The target is ferrous iron transport protein A from Bacillota, or possibly one domain of it. Its binding site combines a largely hydrophobic helical surface with neighbouring β-strands.

Target sequence: MRLCEGEVGKTYQVQSMKMAMQTERRLEALGLTPGGHIVVMNKKPRGAMIVKFRGSRFAIGRSMTEKIIVKEASAT

Starting nanobody sequence: EVQLVESGGGLVQAGGFLRLSCELRGSISSIGSMAWFRQAPGKEREFVAGMDSDGDSFEFVKGRFTISRDNAKSTVYLQMSSLKPEDTAIYFCARTDDGFIFLQDGKYAYWGRGTQVTVSS

Predicted complex (target, then binder):
Amino acid sequence: MRLCEGEVGKTYQVQSMKMAMQTERRLEALGLTPGGHIVVMNKKPRGAMIVKFRGSRFAIGRSMTEKIIVKEASAT
Amino acid sequence: EVQLVESGGGLVQAGGFLRLSCELRGSISSIGSMAWFRQAPGKEREFVAGMDSDGDSFEFVKGRFTISRDNAKSTVYLQMSSLKPEDTAIYFCARTDDGFIFLQDGKYAYWGRGTQVTVSS
């Protein structure tokens, strides 16, 4: 599923990212890589989100949230 | 050296308007990710609005504050409308090279000195 489809309060595991190399490298520099866990903290109707990752909270625009493939963390 | 210069603060009546400006000066070729924070007396500094390096924005003051930028002037604006007394604070501009909007002020390496906004009833 795409990160933009995620629910507030749920944890997701990153599976893949399909975006420009520069943008992907910036996300990877934050440690956001396949296998990483993201918590959806807040969600705008247009697909932008506030997420928590490794103690950092930041806003991700729809252009990124629609291109990050995740799965729900099975160990809820 | 990078410098952030805020302007546009002042005294305004409730329901009024202000536009804050933050000019990025120095040897940086891009605006990067820039955000506005505010700190009221006796409170912690809090996130107000931000714009990432792609131009996507996020505003916490729903429907009243809008962030924008002018790349030719290396300037980011905060348009404030329907101002309320609880908006009274020092407003700070901040920047990070990461290109993301962080809600935590500790993620920003560059800060302006702040501009006072006072909203009277």

Numbering is sequential along each chain and follows no antibody scheme. Initially, the binder's CDR3 loop pairs its backbone with target R57 and A59 and rests against target L27, L30 and F58. CDR2 reaches target R26, K44 and I50.

Each step mutates the best design so far, called the parent. All structures and outcomes are computed rather than measured, with effects judged at the predicted interface.

## Step 1: Positions 53, 99 and 100

Together, the binder mutations S53→R, G99→S and F100→H are predicted to be very harmful. In the parent, S53 hydrogen-bonds to target R26, G99 grazes it, and F100 sits against target R26, L27, L30, F58 and M64. The variant cannot be placed reliably. Histidine may be too polar for this patch, and arginine may repel target R26.

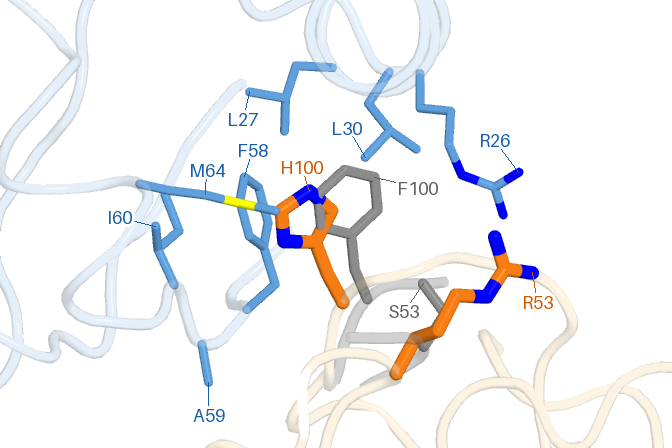
F100→H and S53→R near target R26, L27, L30, F58 and M64, with old side chains gray, new ones orange and target residues blue. The close-ups each come from a single predicted structure, whose polar contacts are dashed; the text goes by what most predictions agree on, which may be fewer bonds.

## Step 2: Positions 53, 101 and 104

With S53→D, I101→D and Q104→E, computed binding goes down sharply. No dependable complex emerges, so the new contacts are unknown. The parent's I101 lies against target A59 and pairs with its backbone. Burying a charge there could be costly, but the three acidic mutations cannot be separated.

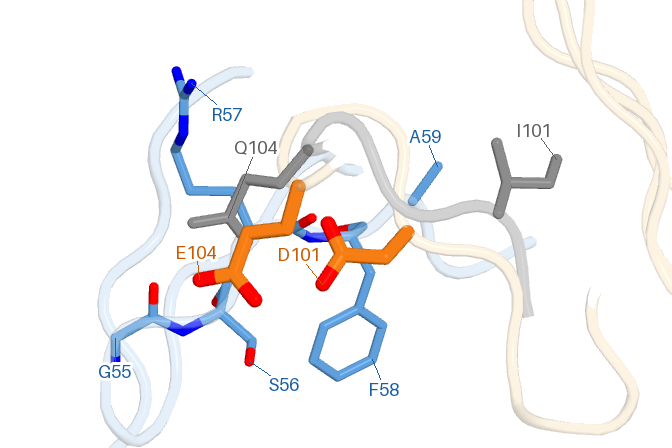
I101→D and Q104→E overlaid on the parent's pose, beside target G55 to A59.

## Step 3: Position 102

F102→W is predicted to be harmless but brings no gain, so the parent stays. Tryptophan keeps the contacts with target L30 and F58 and adds target S56, while binder Q104 loses its hydrogen bond to the target G55 backbone. These changes may offset each other.

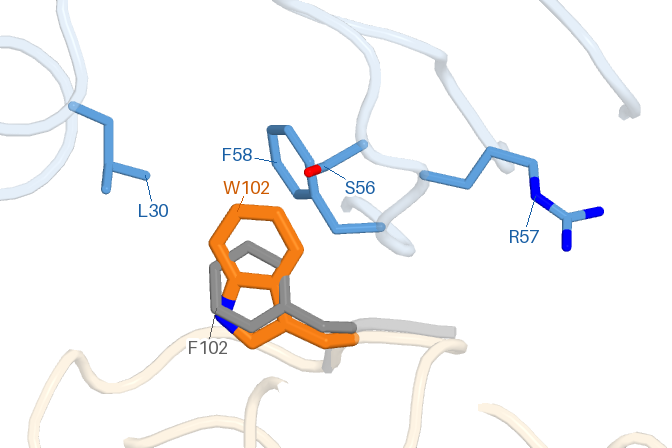
F102→W with target L30, S56, R57 and F58.

## Step 4: Positions 98 and 107

D98→V and K107→R leave computed binding about level and are not kept. Valine rests on target L30, whereas aspartate only brushes target R26 and L30. Arginine hydrogen-bonds to target S56 just as lysine does, consistent with a conservative exchange.

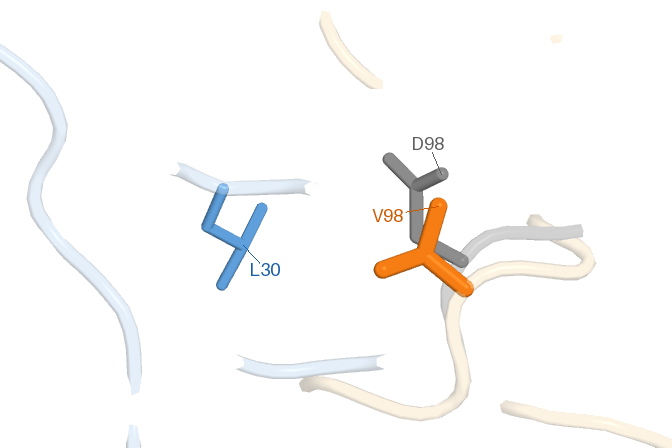
D98→V beside target L30.

## Step 5: Position 58

The predicted effect of binder F58→L is neutral, and the parent is retained. The smaller leucine still touches target K44 and I50 but no longer reaches A59. New hydrogen bonds may compensate, linking binder D54, D56 and S57 to target S63, the R62 backbone and R46, respectively.

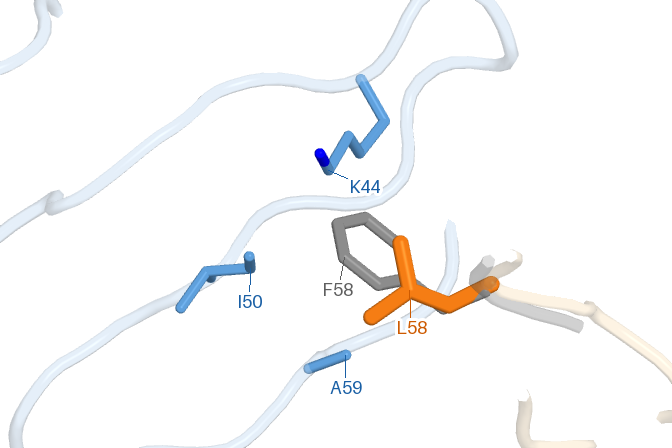
Binder F58→L with target K44, I50 and A59.

## Step 6: Positions 56 and 100

D56→S with F100→R is predicted to impair binding severely. The variant has no trustworthy placement. Because the parent's D56 only skims target G61 and S63, the likelier cause is exchanging the F100 ring for a charge among hydrophobic residues and near the positive target R26.

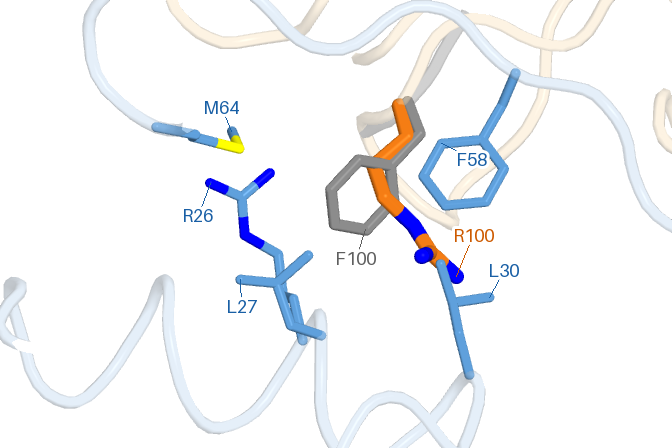
F100→R superimposed on the parent's pose, among target R26, L27, L30, F58 and M64.

## Step 7: Positions 101, 102 and 104

With I101→Y, F102→P and Q104→E, computed binding goes up sharply, and this variant becomes the parent. Tyrosine preserves the packing and backbone hydrogen bond with target A59. Proline keeps target F58, gives up L30 and may stiffen the loop. Glutamate loses the bond to target G55 but retains the one to the R57 backbone, adding packing and a salt bridge with that arginine.

Elsewhere, binder S53, D54 and F100 lose their contacts with target R26. Binder D54 now hydrogen-bonds to target S63, the binder S57 backbone bonds to target K44, and binder F58 reaches target M49. The new charge pair plausibly helps, though no mutation can be credited alone.

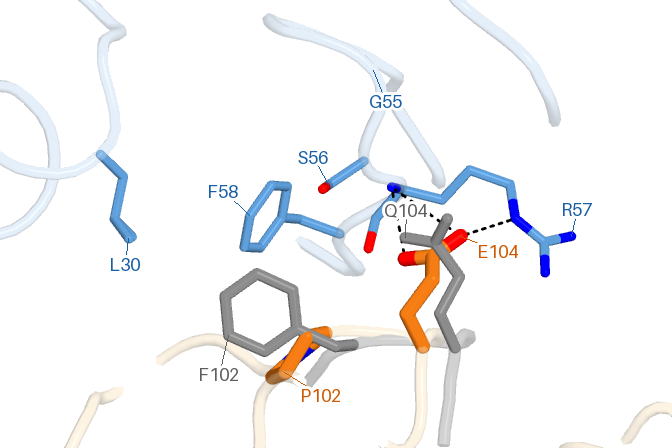
Q104→E and F102→P with target L30 and G55 to F58.

## Step 8: Positions 100, 101 and 104

The predicted effect of F100→G, Y101→I and E104→D is strongly negative. Glycine gives up nearly all of the ring's contact with target L27, L30, F58, I60 and M64. The shorter aspartate hardly reaches target R57, while isoleucine keeps the contacts with target A59. Binder D98 also loses the salt bridge it makes with target R26 in this parent. Lost packing and lost charge pairs probably both contribute.

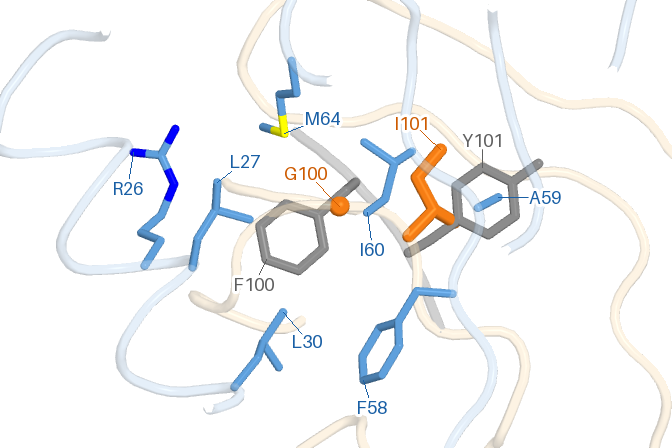
F100→G and Y101→I with target L27, L30, F58, A59, I60 and M64.

## Step 9: Positions 57, 58 and 101

Combining binder S57→Y, F58→Y and Y101→D is predicted to be highly harmful. No reliable bound arrangement results. In the parent, the S57 backbone bonds to target K44, and binder F58 nestles among target K44, A48, M49, I50 and A59. The tyrosines may crowd this surface, and aspartate at 101 is again a suspect, as in step 2.

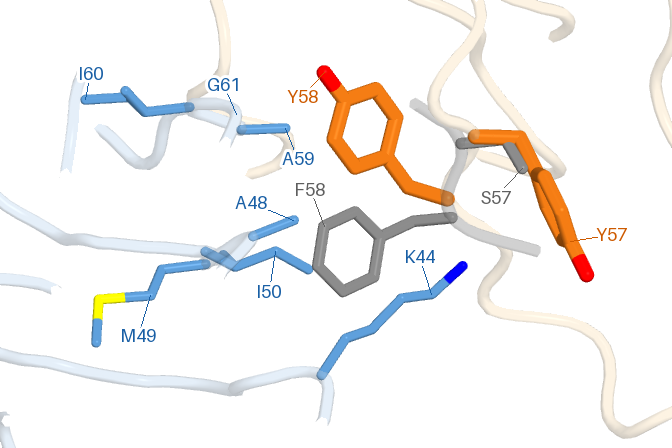
Binder F58→Y and S57→Y laid onto the parent's pose, near target K44, A48, M49, I50 and A59.

## Step 10: Positions 58, 98 and 101

Computed binding goes down steeply with binder F58→L, D98→Y and Y101→F. Leucine retains only target K44 and I50. Tyrosine touches target R26 and L30 but cannot form the salt bridge, while phenylalanine keeps the contacts with target A59. Mutations at 58 and 98 are tolerated in steps 4 and 5, but both positions make more contacts in this parent and may have more to lose.

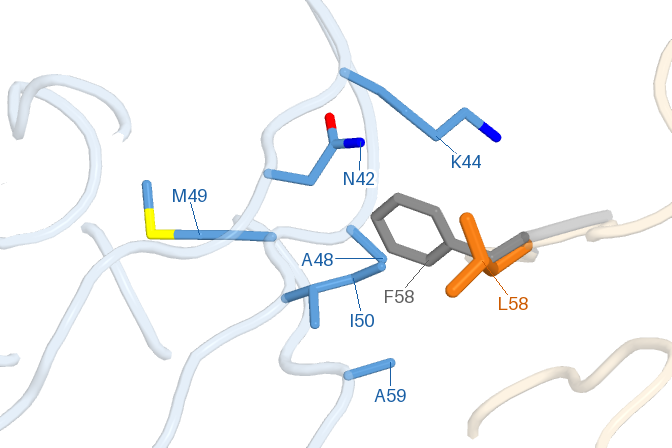
Binder F58→L with target N42, K44, A48, M49, I50 and A59.

## Step 11: Position 107

K107→L is predicted to improve binding and is carried forward. The parent's lysine has only marginal contact with target S56, whereas leucine settles against target F58. A nonpolar side chain probably makes a better neighbour for that ring. Binder F58 also gains contact with target N42, and binder F100 regains target R26.

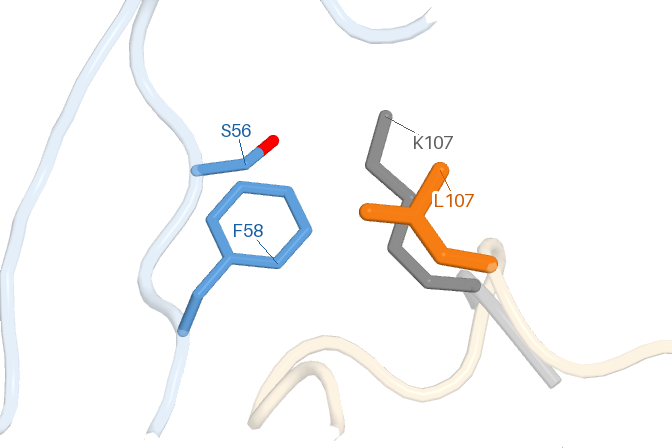
K107→L beside target S56 and F58.

## Step 12: Position 103

On its own, L103→F has a large negative predicted effect. The parent's leucine fits against target I50, R57, F58 and A59 while pairing with the R57 backbone. The variant cannot be positioned with confidence. Since both side chains are hydrophobic, the ring's size or shape is the probable difficulty.

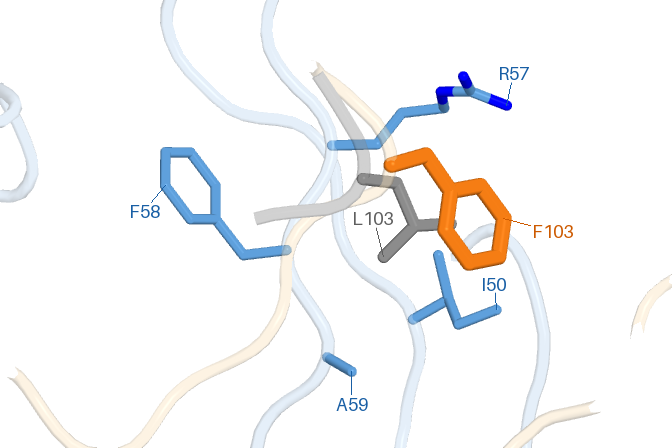
L103→F overlaid on the parent's pose, with target I50, R57, F58 and A59.

## Step 13: Positions 101 and 103

Y101→M and L103→Y are predicted to impair binding greatly. Methionine maintains the contacts with target A59. Tyrosine at 103 still pairs with and touches target R57 but loses I50, F58 and A59. Binder F58 and F60 also shed contacts, which again suggests that a ring at 103 fits poorly.

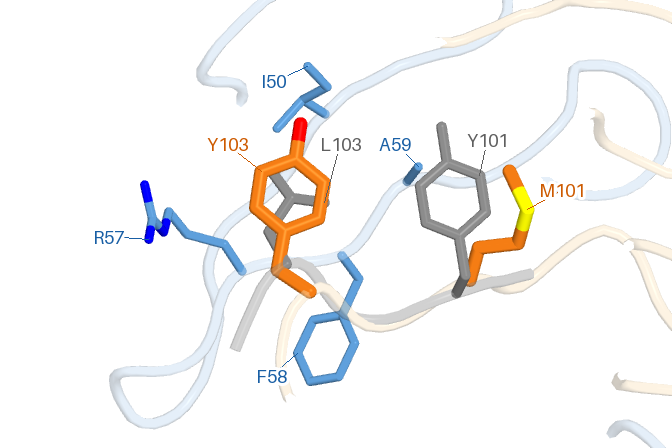
L103→Y and Y101→M with target I50, R57, F58 and A59.

## Step 14: Positions 98 and 101

The pair D98→E and Y101→I is predicted to be very harmful. Glutamate keeps the charge, yet lies against target L30 instead of forming the salt bridge with target R26, so length may matter. Isoleucine preserves the contacts with target A59, but binder F58 loses target N42, M49 and I50 while gaining I60. Either mutation could drive this rearrangement.

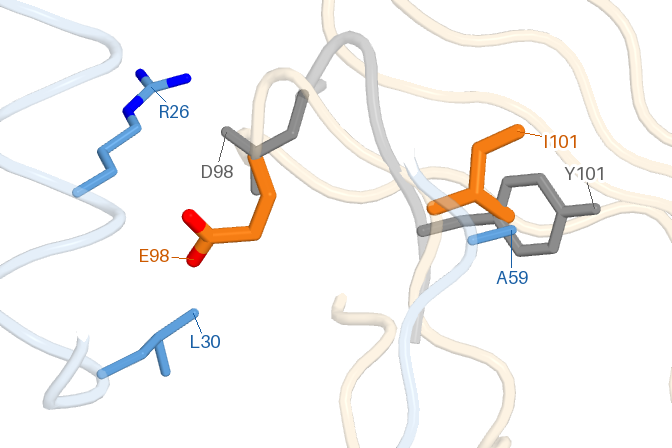
Y101→I and D98→E with target R26, L30 and A59.

## Step 15: Position 58

With binder F58→D alone, computed binding goes far down. The ring spans target N42, K44, A48, M49, I50 and A59, whereas aspartate touches only I50. Binder F60 and E104 also lose packing against target I50 and R57, respectively. A short, charged side chain apparently cannot cover this largely nonpolar surface.

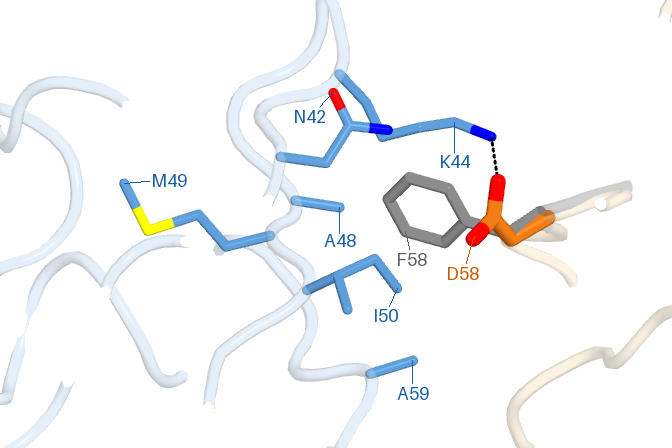
Binder F58→D with target N42, K44, A48, M49, I50 and A59.

## Step 16: Positions 56 and 99

Together, D56→N and G99→V are predicted to be helpful, and both are kept. Asparagine rests against target A48, where aspartate only grazes target A48, G61 and R62. Valine lightly brushes target T23 and M64, little more than glycine does. Removing a charge or restricting the loop might help, but these modest contact changes do not clearly explain the gain.

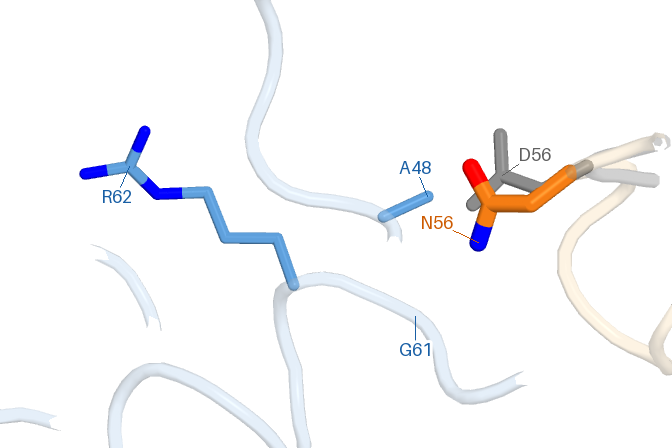
D56→N with target A48, G61 and R62.

## The final design

The best design comes from step 16, and its predicted binding is far better than the starting design's. It carries D56→N, G99→V, I101→Y, F102→P, Q104→E and K107→L, and its interface is modelled with confidence.

Final sequence: EVQLVESGGGLVQAGGFLRLSCELRGSISSIGSMAWFRQAPGKEREFVAGMDSDGNSFEFVKGRFTISRDNAKSTVYLQMSSLKPEDTAIYFCARTDDVFYPLEDGLYAYWGRGTQVTVSS

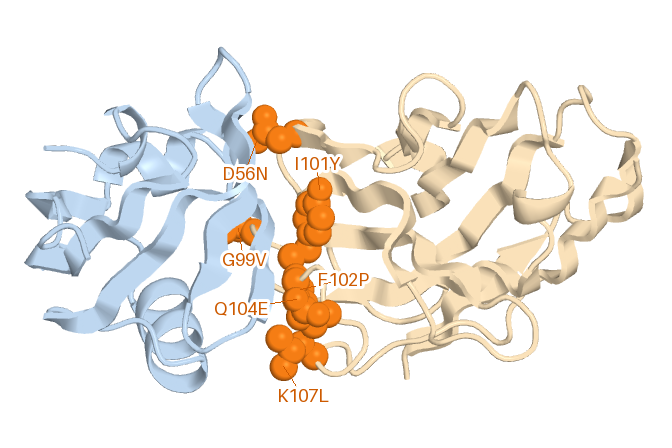
The final complex, with the target pale blue, the binder pale orange and side chains that differ from the start as orange spheres.

The predictions favor a CDR3 whose backbone pairs with target A59 and R57 through positions 101 and 103, supported by three hydrophobic anchors. Binder F100 covers the patch around target L27, L30 and M64, binder L103 fits beside target I50 and F58, and binder F58 spans the strands, although leucine is tolerated there in the starting design. Leucine at 107 adds further contact with target F58.

Around this core, the favored designs pair binder D98 with target R26 and binder E104 with target R57. Binder N56, V99, Y101, P102 and E104 are supported only as parts of combinations.

The clearest things to avoid in the binder are an aromatic ring at 103 and aspartate at 58. Combined mutations also argue against replacing F100 with a polar, charged or tiny residue, placing aspartate at 101, or changing the length of either salt-bridging acid.